Substitutions in an antibody Fv designed against a DUF4404 domain-containing protein

The target was a DUF4404 domain-containing protein from Pseudomonadota: MAKDLNELRAVLDKLDAMVKSMSEMDAEILDFVEAHYPDALNDQKVLQAFKNIGDAEDELQRQLSLLRSRLAANIPELNG

The starting Fv, numbered sequentially along each chain, was: VH: QVQLQESGPGLVAPSQSLSITCTVSGFSLTDYDWNWVRQPPGKGLEWLGMIESDGSTYYNSALKSRLSISKDNSKSQVFLKMNSLHTDDTARYYCAREEFYALDYWGQGTTLTVSS VL: DIVLTQSPASLSASVGETVTITCRASGNNPIRLAWYQQKQGKSPQLLVYYKRVLEDGVPSRFSGSGSGTQYSLKINSLQPDDFGSYYCQHYYKGLATFGGGTKLEIK

Predicted structure:
């Protein structure tokens, strides 16, 4: 399934898009909670959960960038 | 009750190195992330870098080659080092505690003047 | 790296007016935006984090908002103590960036 370089690029691009979508969904959750259940934002555990999710998203994005870099070093055509 | 206090050399010659210490009271360094920010006279805030509670460091990309941030948890101190000083590095240097991607406690800052 | 474009750079207003300061980010993570107030000769103080959550002790006449790459700080019914400089700050991929600042002056 990922034998074609174009298919490999498409899968990697899809992973990038999924990580960006997760960041946007965090904002949507915060907006919904503030609009309908604002007292939940007084709970430090809720605020910490948003922080923990954001940190995990950053780490995933760093690892995906590292994967792309290491694949490019071994598959020079991937950059082209 | 909670205090962050920066201390540094005040005046340094160009090409020398800067070392600033932030002494923290009222918090454990391992519970929070710690940031350094500077402000040149009459200008805005510039983020320099941070050290996370676990010791991981991140730096402003424009300054990364000259910066080093470290901490000593047992002394409640966070350190900023900057090499190869230039007159443009003249600024007030702040340390700040980070929580929830925001800097909720700031020191008073210490002024560094880089002049020959 | 994220670039924050803050506007206006300076603003004159009277006590009792409502003002809005904007901050536009070159990247997108709307939950990680903060606003700071800095009075002449003082350290900055946190007003808003997570785009819209007020720091303890900040009056409710301050409010944050925004979506995508556009963020705003609104100050209703300006008080004499509100004059000073305001900065947005964005955190993206382990890096933080400040906006250029807005100086709010009494008219």
């Amino acid at each position: 399934m990922a034998k074609d370089l174009n298919e490999l690029r498409a899968v990697l691009d899809k992973l990038d898009a999924m990580v960006k979508s997760m960041s946007e969904m965090d904002a949507e959750i915060l907006d919904f909670v503030e609009a309908h259940y604002p007292d939940a934002l007084n709970d430090q555990k809720v605020l910490q959960a948003f922080k923990n999710i954001g940190d995990a998203e950053d780490e995933l994005q760093r690892q995906l960038s590292l994967l792309r870099s290491r694949l490019a070093a071994n598959i020079p055509e991937l950059n082209g | 009750q909670v205090q962050l206090q920066e201390s540094g050399p005040g005046l340094v010659a160009p090409s020398q190195s800067l070392s600033i210490t932030c002494t923290v009271s009222g918090f454990s360094l391992t519970d929070y992330d710690w940031n350094w920010v500077r402000q040149p006279p009459g200008k805005g805030l510039e983020w320099l870098g941070m050290i996370e509670s676990d010791g991981s460091t991140y730096y402003n990309s424009a300054l990364k080659s000259r910066l080093s941030i470290s901490k000593d948890n047992s002394k409640s101190q966070v350190f900023l080092k900057m090499n190869s000083l230039h007159t443009d590095d003249t600024a007030r240097y702040y340390c700040a505690r980070e929580e929830f991607y925001a800097l909720d406690y700031w020191g008073q800052g210490t002024t560094l003047t880089v002049s020959s | 790296d994220i670039v924050l474009t803050q506007s206006p750079a300076s603003l004159s207003a009277s006590v009792g007016e409502t003002v809005t300061i904007t901050c536009r980010a070159s990247g997108n993570n709307p939950i990680r935006l903060a606003w700071y107030q800095q009075k002449q000769g003082k350290s900055p103080q946190l007003l808003v984090y997570y785009k819209r959550v007020l720091e303890d002790g900040v009056p409710s006449r301050f409010s944050g908002s925004g979506s995508g790459t556009q963020y705003s700080l609104k100050i209703n019914s300006l008080q004499p103590d509100d004059f000073g400089s305001y900065y947005c700050q964005h955190y993206y991929k382990g890096l933080a960036t400040f906006g250029g600042g807005t100086k709010l002056e009494i008219k």

All structures and binding effects described here were computed, and none was measured in an experiment.

We began with heavy-chain Tyr58Leu, in CDR-H2, where the tyrosine rested against target Arg62. The calculation had no real preference, so the starting Fv remained the working design. Leucine made no lasting contact with the target, which suggested that the ring had contributed little.

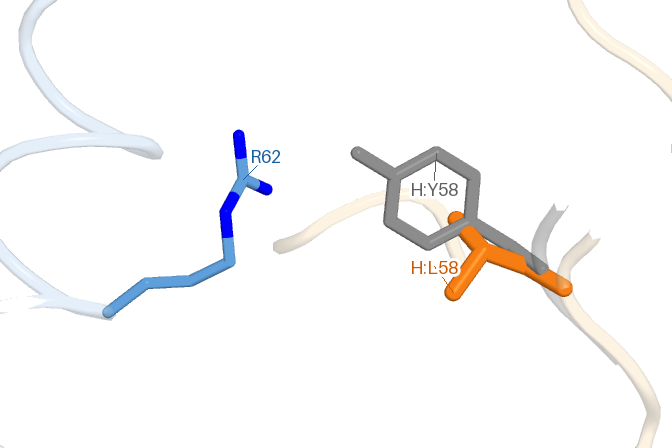
Heavy-chain Tyr58Leu near target Arg62, with the old side chain in gray, the new one in orange and target residues in blue. Here and below, any dashes link polar atoms that lie close in one sampled model; the description keeps to bonds found in a majority of the models.

Next came light-chain Lys93Val, in CDR-L3, where the lysine lay against target Gln61. The modelled interface improved, and this became the working design. Valine touched target Asp58 and Arg62 as well as Gln61. A compact, neutral side chain probably fitted better here, without bringing another positive charge near that arginine.

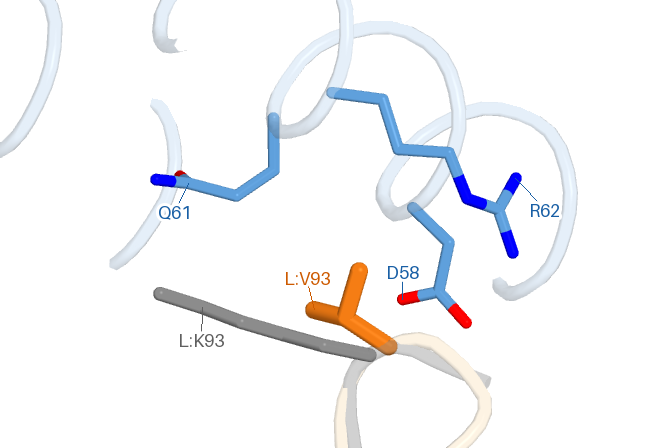
Light-chain Lys93Val with target Asp58, Gln61 and Arg62.

Light-chain Arg32Tyr changed a CDR-L1 arginine that lay against target Gly54, hydrogen-bonded to its backbone and formed salt bridges with target Glu57 and Asp58. The candidate was far inferior by the score and was dropped. It could not be placed reliably on the target, perhaps because a neutral ring could not pair with the acidic side chains.

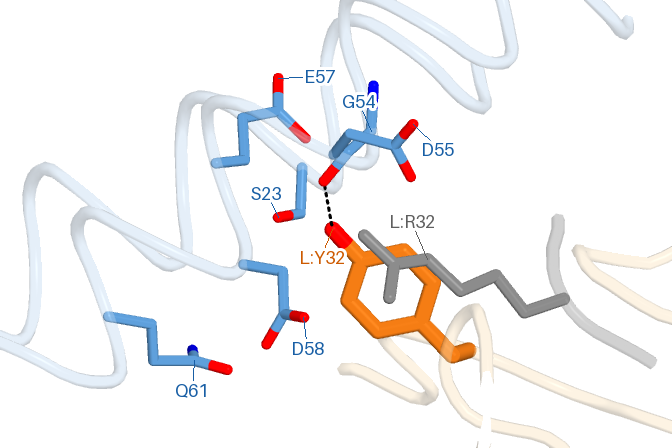
Light-chain Arg32Tyr with target residues including Gly54, Glu57 and Asp58.

Light-chain Arg32Gln replaced the same salt-bridging arginine with a flexible amide. The calculation strongly disfavored it, and arginine stayed. Again the binding mode was uncertain. Glutamine can donate hydrogen bonds, so the position seemed to need arginine's charge, its reach or both.

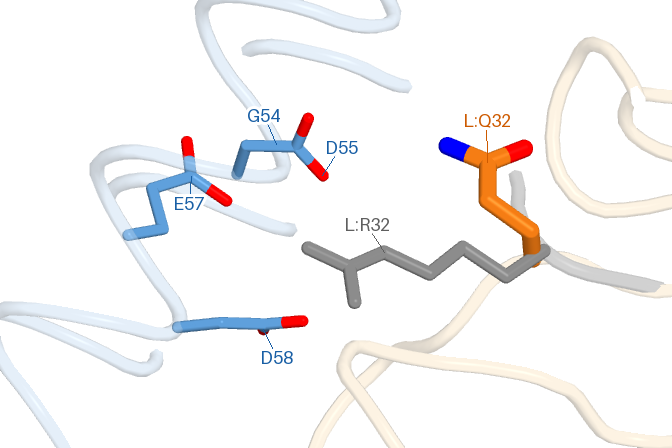
Light-chain Arg32Gln, laid onto the earlier design's pose, with target Gly54, Asp55, Glu57 and Asp58.

In CDR-L2, light-chain Arg52Leu replaced an arginine that touched target Leu30 and Glu34 and formed salt bridges with target Asp31 and Glu34. This candidate was superior by the score and became the working design. Leucine gave up both bridges but stayed against Leu30 and Glu34. Exposed salt bridges often yield little because they compete with water, and nonpolar contact probably mattered more here.

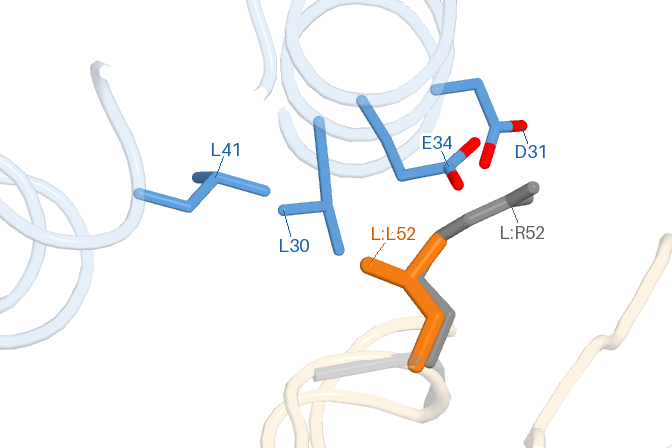
Light-chain Arg52Leu with target Leu30, Asp31, Glu34 and Leu41.

Light-chain Tyr50Gly, in the same loop, removed a side chain that sat against target Leu47 and Phe50 and hydrogen-bonded to the backbone at target Leu47 and Lys51. The modelled interface deteriorated sharply, and the tyrosine was kept. No dependable arrangement of the complex emerged, plausibly because glycine left a hydrophobic patch uncovered and loosened the loop.

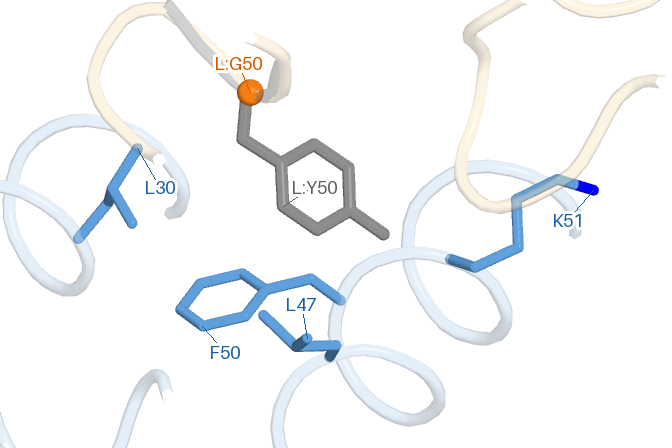
Light-chain Tyr50Gly, laid onto the earlier design's pose, with target Leu30, Leu47, Phe50 and Lys51.

We then looked at light-chain Asn29Ser, in CDR-L1, where asparagine only grazed target Ser23. The modelled interface was essentially unchanged, and the working design stood. The smaller serine made the same faint contact.

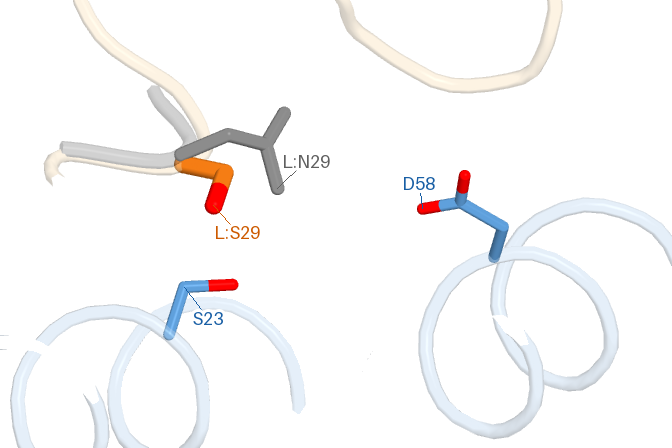
Light-chain Asn29Ser with target Ser23 and Asp58.

Light-chain Asn29Thr exchanged that asparagine, at the edge of target Ser23, for a branched side chain. The two were about level by the score, so asparagine remained. Threonine had no persistent target contact, and the position appeared indifferent among these small polar residues.

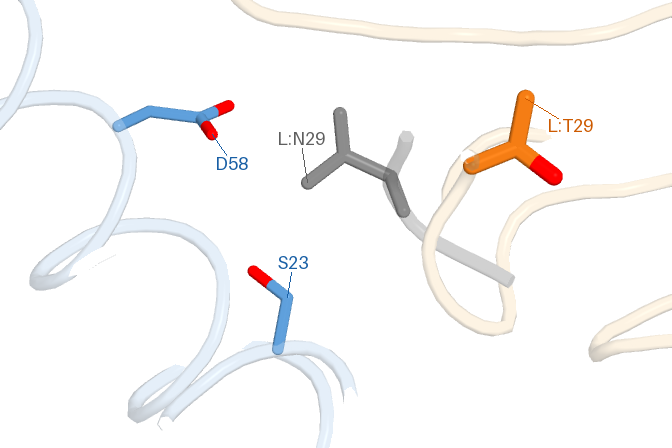
Light-chain Asn29Thr with target Ser23 and Asp58.

Light-chain Gly94Lys added a positive charge in CDR-L3, where glycine just brushed target Asp58. It was neither favored nor disfavored by the calculation, and was not carried forward. Lysine also only skimmed Asp58 and formed no salt bridge, so placing opposite charges near each other was apparently not enough.

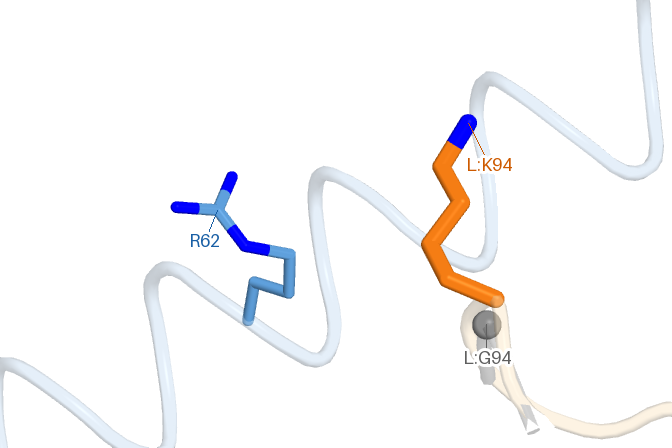
Light-chain Gly94Lys with target Arg62.

Light-chain Leu52Met revisited the leucine lying against target Leu30 and Glu34. The calculation disfavored the substitution, and leucine was retained. Methionine kept both contacts and even reached target Leu41, so lost contacts were not the explanation. A compact, branched side chain may have suited this spot better than the long, flexible methionine or arginine.

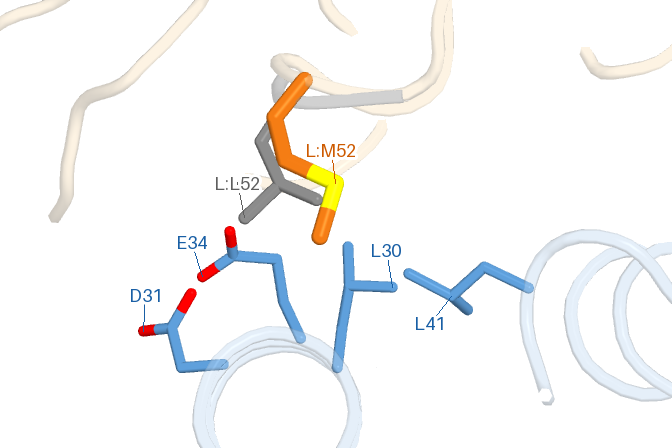
Light-chain Leu52Met with target Leu30, Asp31, Glu34 and Leu41.

Light-chain Tyr50Leu put an aliphatic side chain in place of the ring that covered target Leu47 and Phe50 and hydrogen-bonded to the target backbone. It proved inferior by the score and was set aside, though the setback was smaller than with glycine. Leucine held on to Leu47 but lost Phe50 and the hydrogen bonds. Hydrophobic bulk seemed to do only part of tyrosine's job.

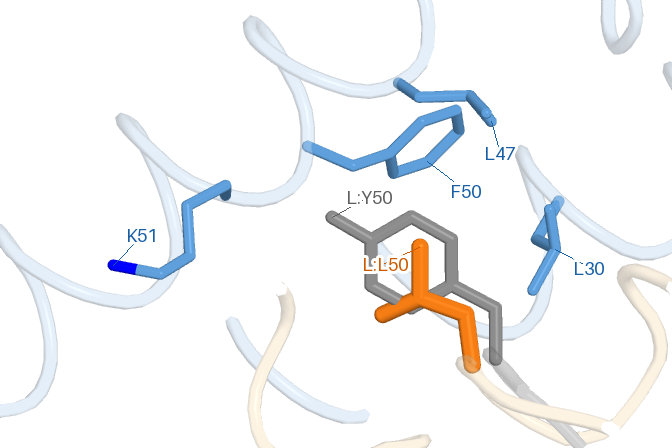
Light-chain Tyr50Leu with target Leu30, Leu47, Phe50 and Lys51.

Light-chain Tyr91Asp changed a CDR-L3 tyrosine that had only marginal contact with target Asp58. The calculation favored this candidate, and it became the working design. The new aspartate sat close to Asp58, where like charges would ordinarily repel, so the contacts did not explain the gain.

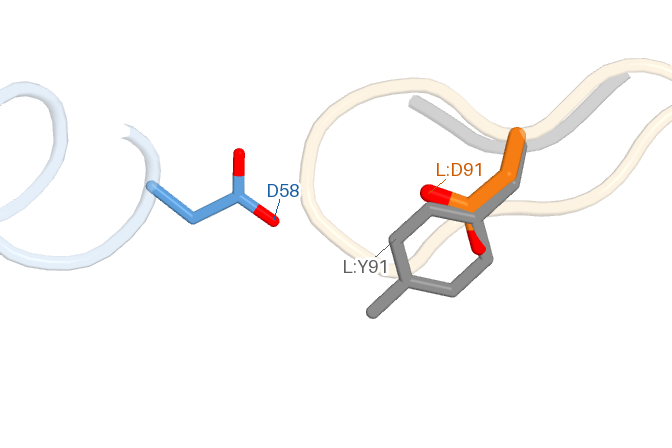
Light-chain Tyr91Asp with target Asp58.

Light-chain Tyr49Ala shortened a framework residue whose ring leaned on target Leu47. The modelled interface deteriorated badly, and tyrosine stayed. The position of the Fv on the target became uncertain. The ring may have both covered Leu47 and supported the neighboring light-chain Tyr50, which a methyl group could hardly do.

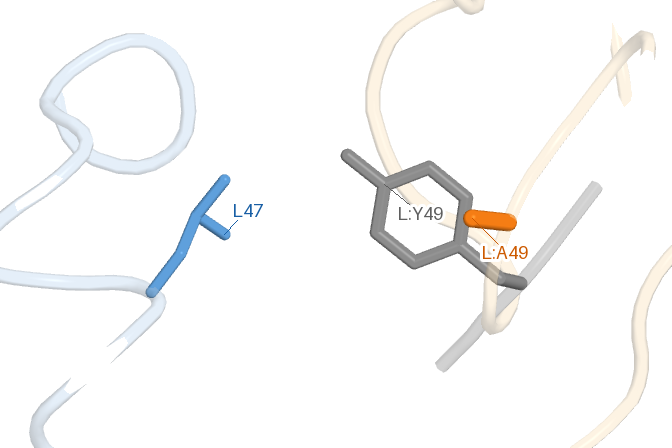
Light-chain Tyr49Ala with target Leu47.

In CDR-H3, heavy-chain Phe100Gly removed a ring that spanned target Leu47, Gln48 and Lys51. The candidate was disfavored by the calculation and was not adopted. Only a glancing contact with Lys51 survived, so the loss of buried surface was the likely cost.

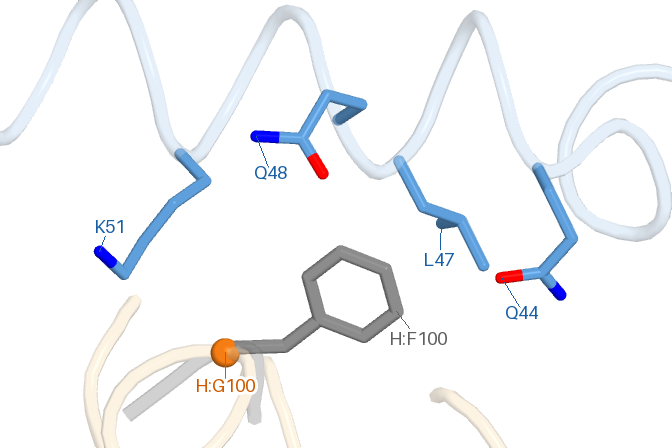
Heavy-chain Phe100Gly with target Gln44, Leu47, Gln48 and Lys51.

Heavy-chain Phe100Val put a small hydrophobic side chain at the same site over target Leu47, Gln48 and Lys51. It was inferior by the score, leaving phenylalanine in place. Valine scarcely reached Leu47 and Lys51. Together with glycine, this suggested that the site needed size as well as nonpolar character.

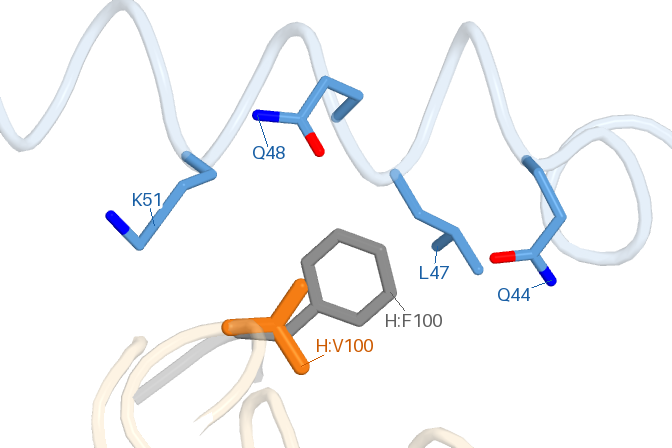
Heavy-chain Phe100Val with target Gln44, Leu47, Gln48 and Lys51.

Light-chain Arg32Tyr was tried again, now with light-chain Leu52 and Asp91 present. Here the arginine lay against target Gly54, hydrogen-bonded to its backbone and paired with target Asp58. The calculation disfavored the substitution heavily, and the working design was unchanged. As before, no trustworthy placement was found, so the intervening gains had evidently not made the arginine dispensable.

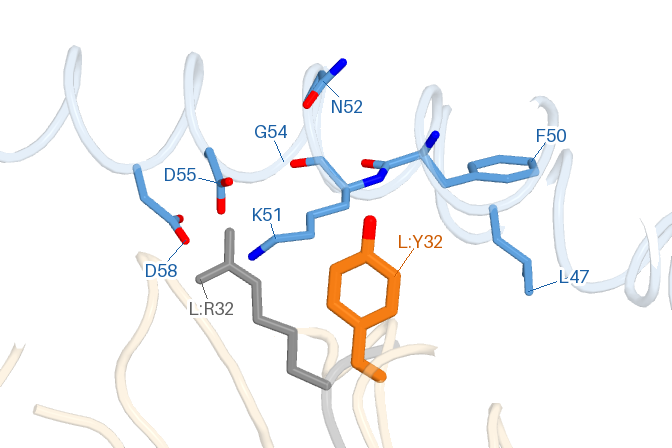
Light-chain Arg32Tyr with target residues including Gly54, Asp55 and Asp58.

Light-chain Ile31Leu swapped one isomer for another in CDR-L1, where isoleucine nestled among target Asp26, Ala27, Leu30 and Phe50. The modelled interface deteriorated, and isoleucine was kept. Leucine lost Ala27 while retaining the others. Nearby, light-chain Asn28 gained a hydrogen bond to target Glu24, but light-chain Pro30 lost contact with target Ser23, and light-chain Lys51 with target Leu30. The different branching probably disturbed the fit of the surrounding loops.

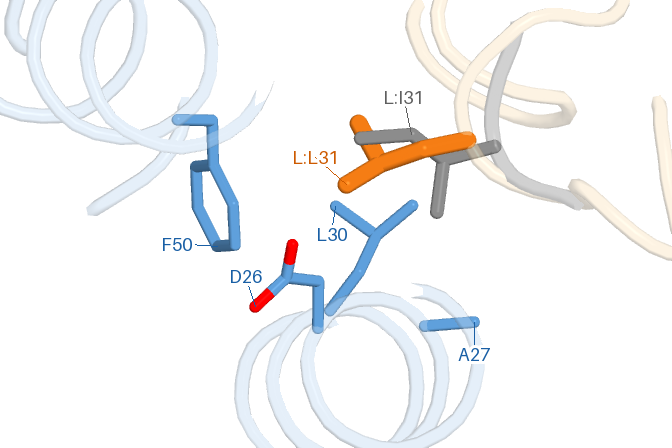
Light-chain Ile31Leu with target Asp26, Ala27, Leu30 and Phe50.

The best design overall carried light-chain Arg52Leu/Tyr91Asp/Lys93Val. It was far superior to the starting Fv by the score, and its interface was predicted with confidence.

Its sequence was: VH: QVQLQESGPGLVAPSQSLSITCTVSGFSLTDYDWNWVRQPPGKGLEWLGMIESDGSTYYNSALKSRLSISKDNSKSQVFLKMNSLHTDDTARYYCAREEFYALDYWGQGTTLTVSS VL: DIVLTQSPASLSASVGETVTITCRASGNNPIRLAWYQQKQGKSPQLLVYYKLVLEDGVPSRFSGSGSGTQYSLKINSLQPDDFGSYYCQHDYVGLATFGGGTKLEIK

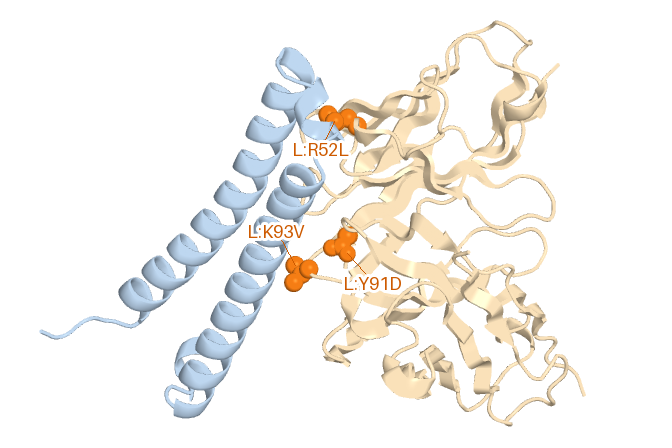
The whole final complex, with the target in pale blue, the binder in pale orange and the side chains that differ from the start as orange spheres.

So what did this helical surface want from a binder? The predictions favored aromatic rings around target Leu47, supplied by light-chain Tyr49 and Tyr50 and heavy-chain Phe100, with light-chain Tyr50 also hydrogen-bonding to the target backbone. They favored arginine at light-chain position 32, facing target Gly54 and Asp58, and isoleucine at light-chain position 31, against target Ala27, Leu30 and Phe50. Heavy-chain Tyr101, hydrogen-bonded to target Lys51 and Asp55, and light-chain Lys51, paired with target Asp31, also took part but were never varied.

Around that core, the predictions preferred compact nonpolar side chains to long charged ones at two light-chain positions: leucine at 52, beside target Leu30, and valine at 93, beside target Arg62. They also preferred aspartate at light-chain position 91, for no evident reason. Heavy-chain position 58 and light-chain positions 29 and 94 tolerated what was tried. The changes to avoid, on these predictions, were shrinking the rings around target Leu47, replacing light-chain Arg32 with a neutral residue, and treating similar hydrophobic side chains as interchangeable at light-chain positions 31 and 52.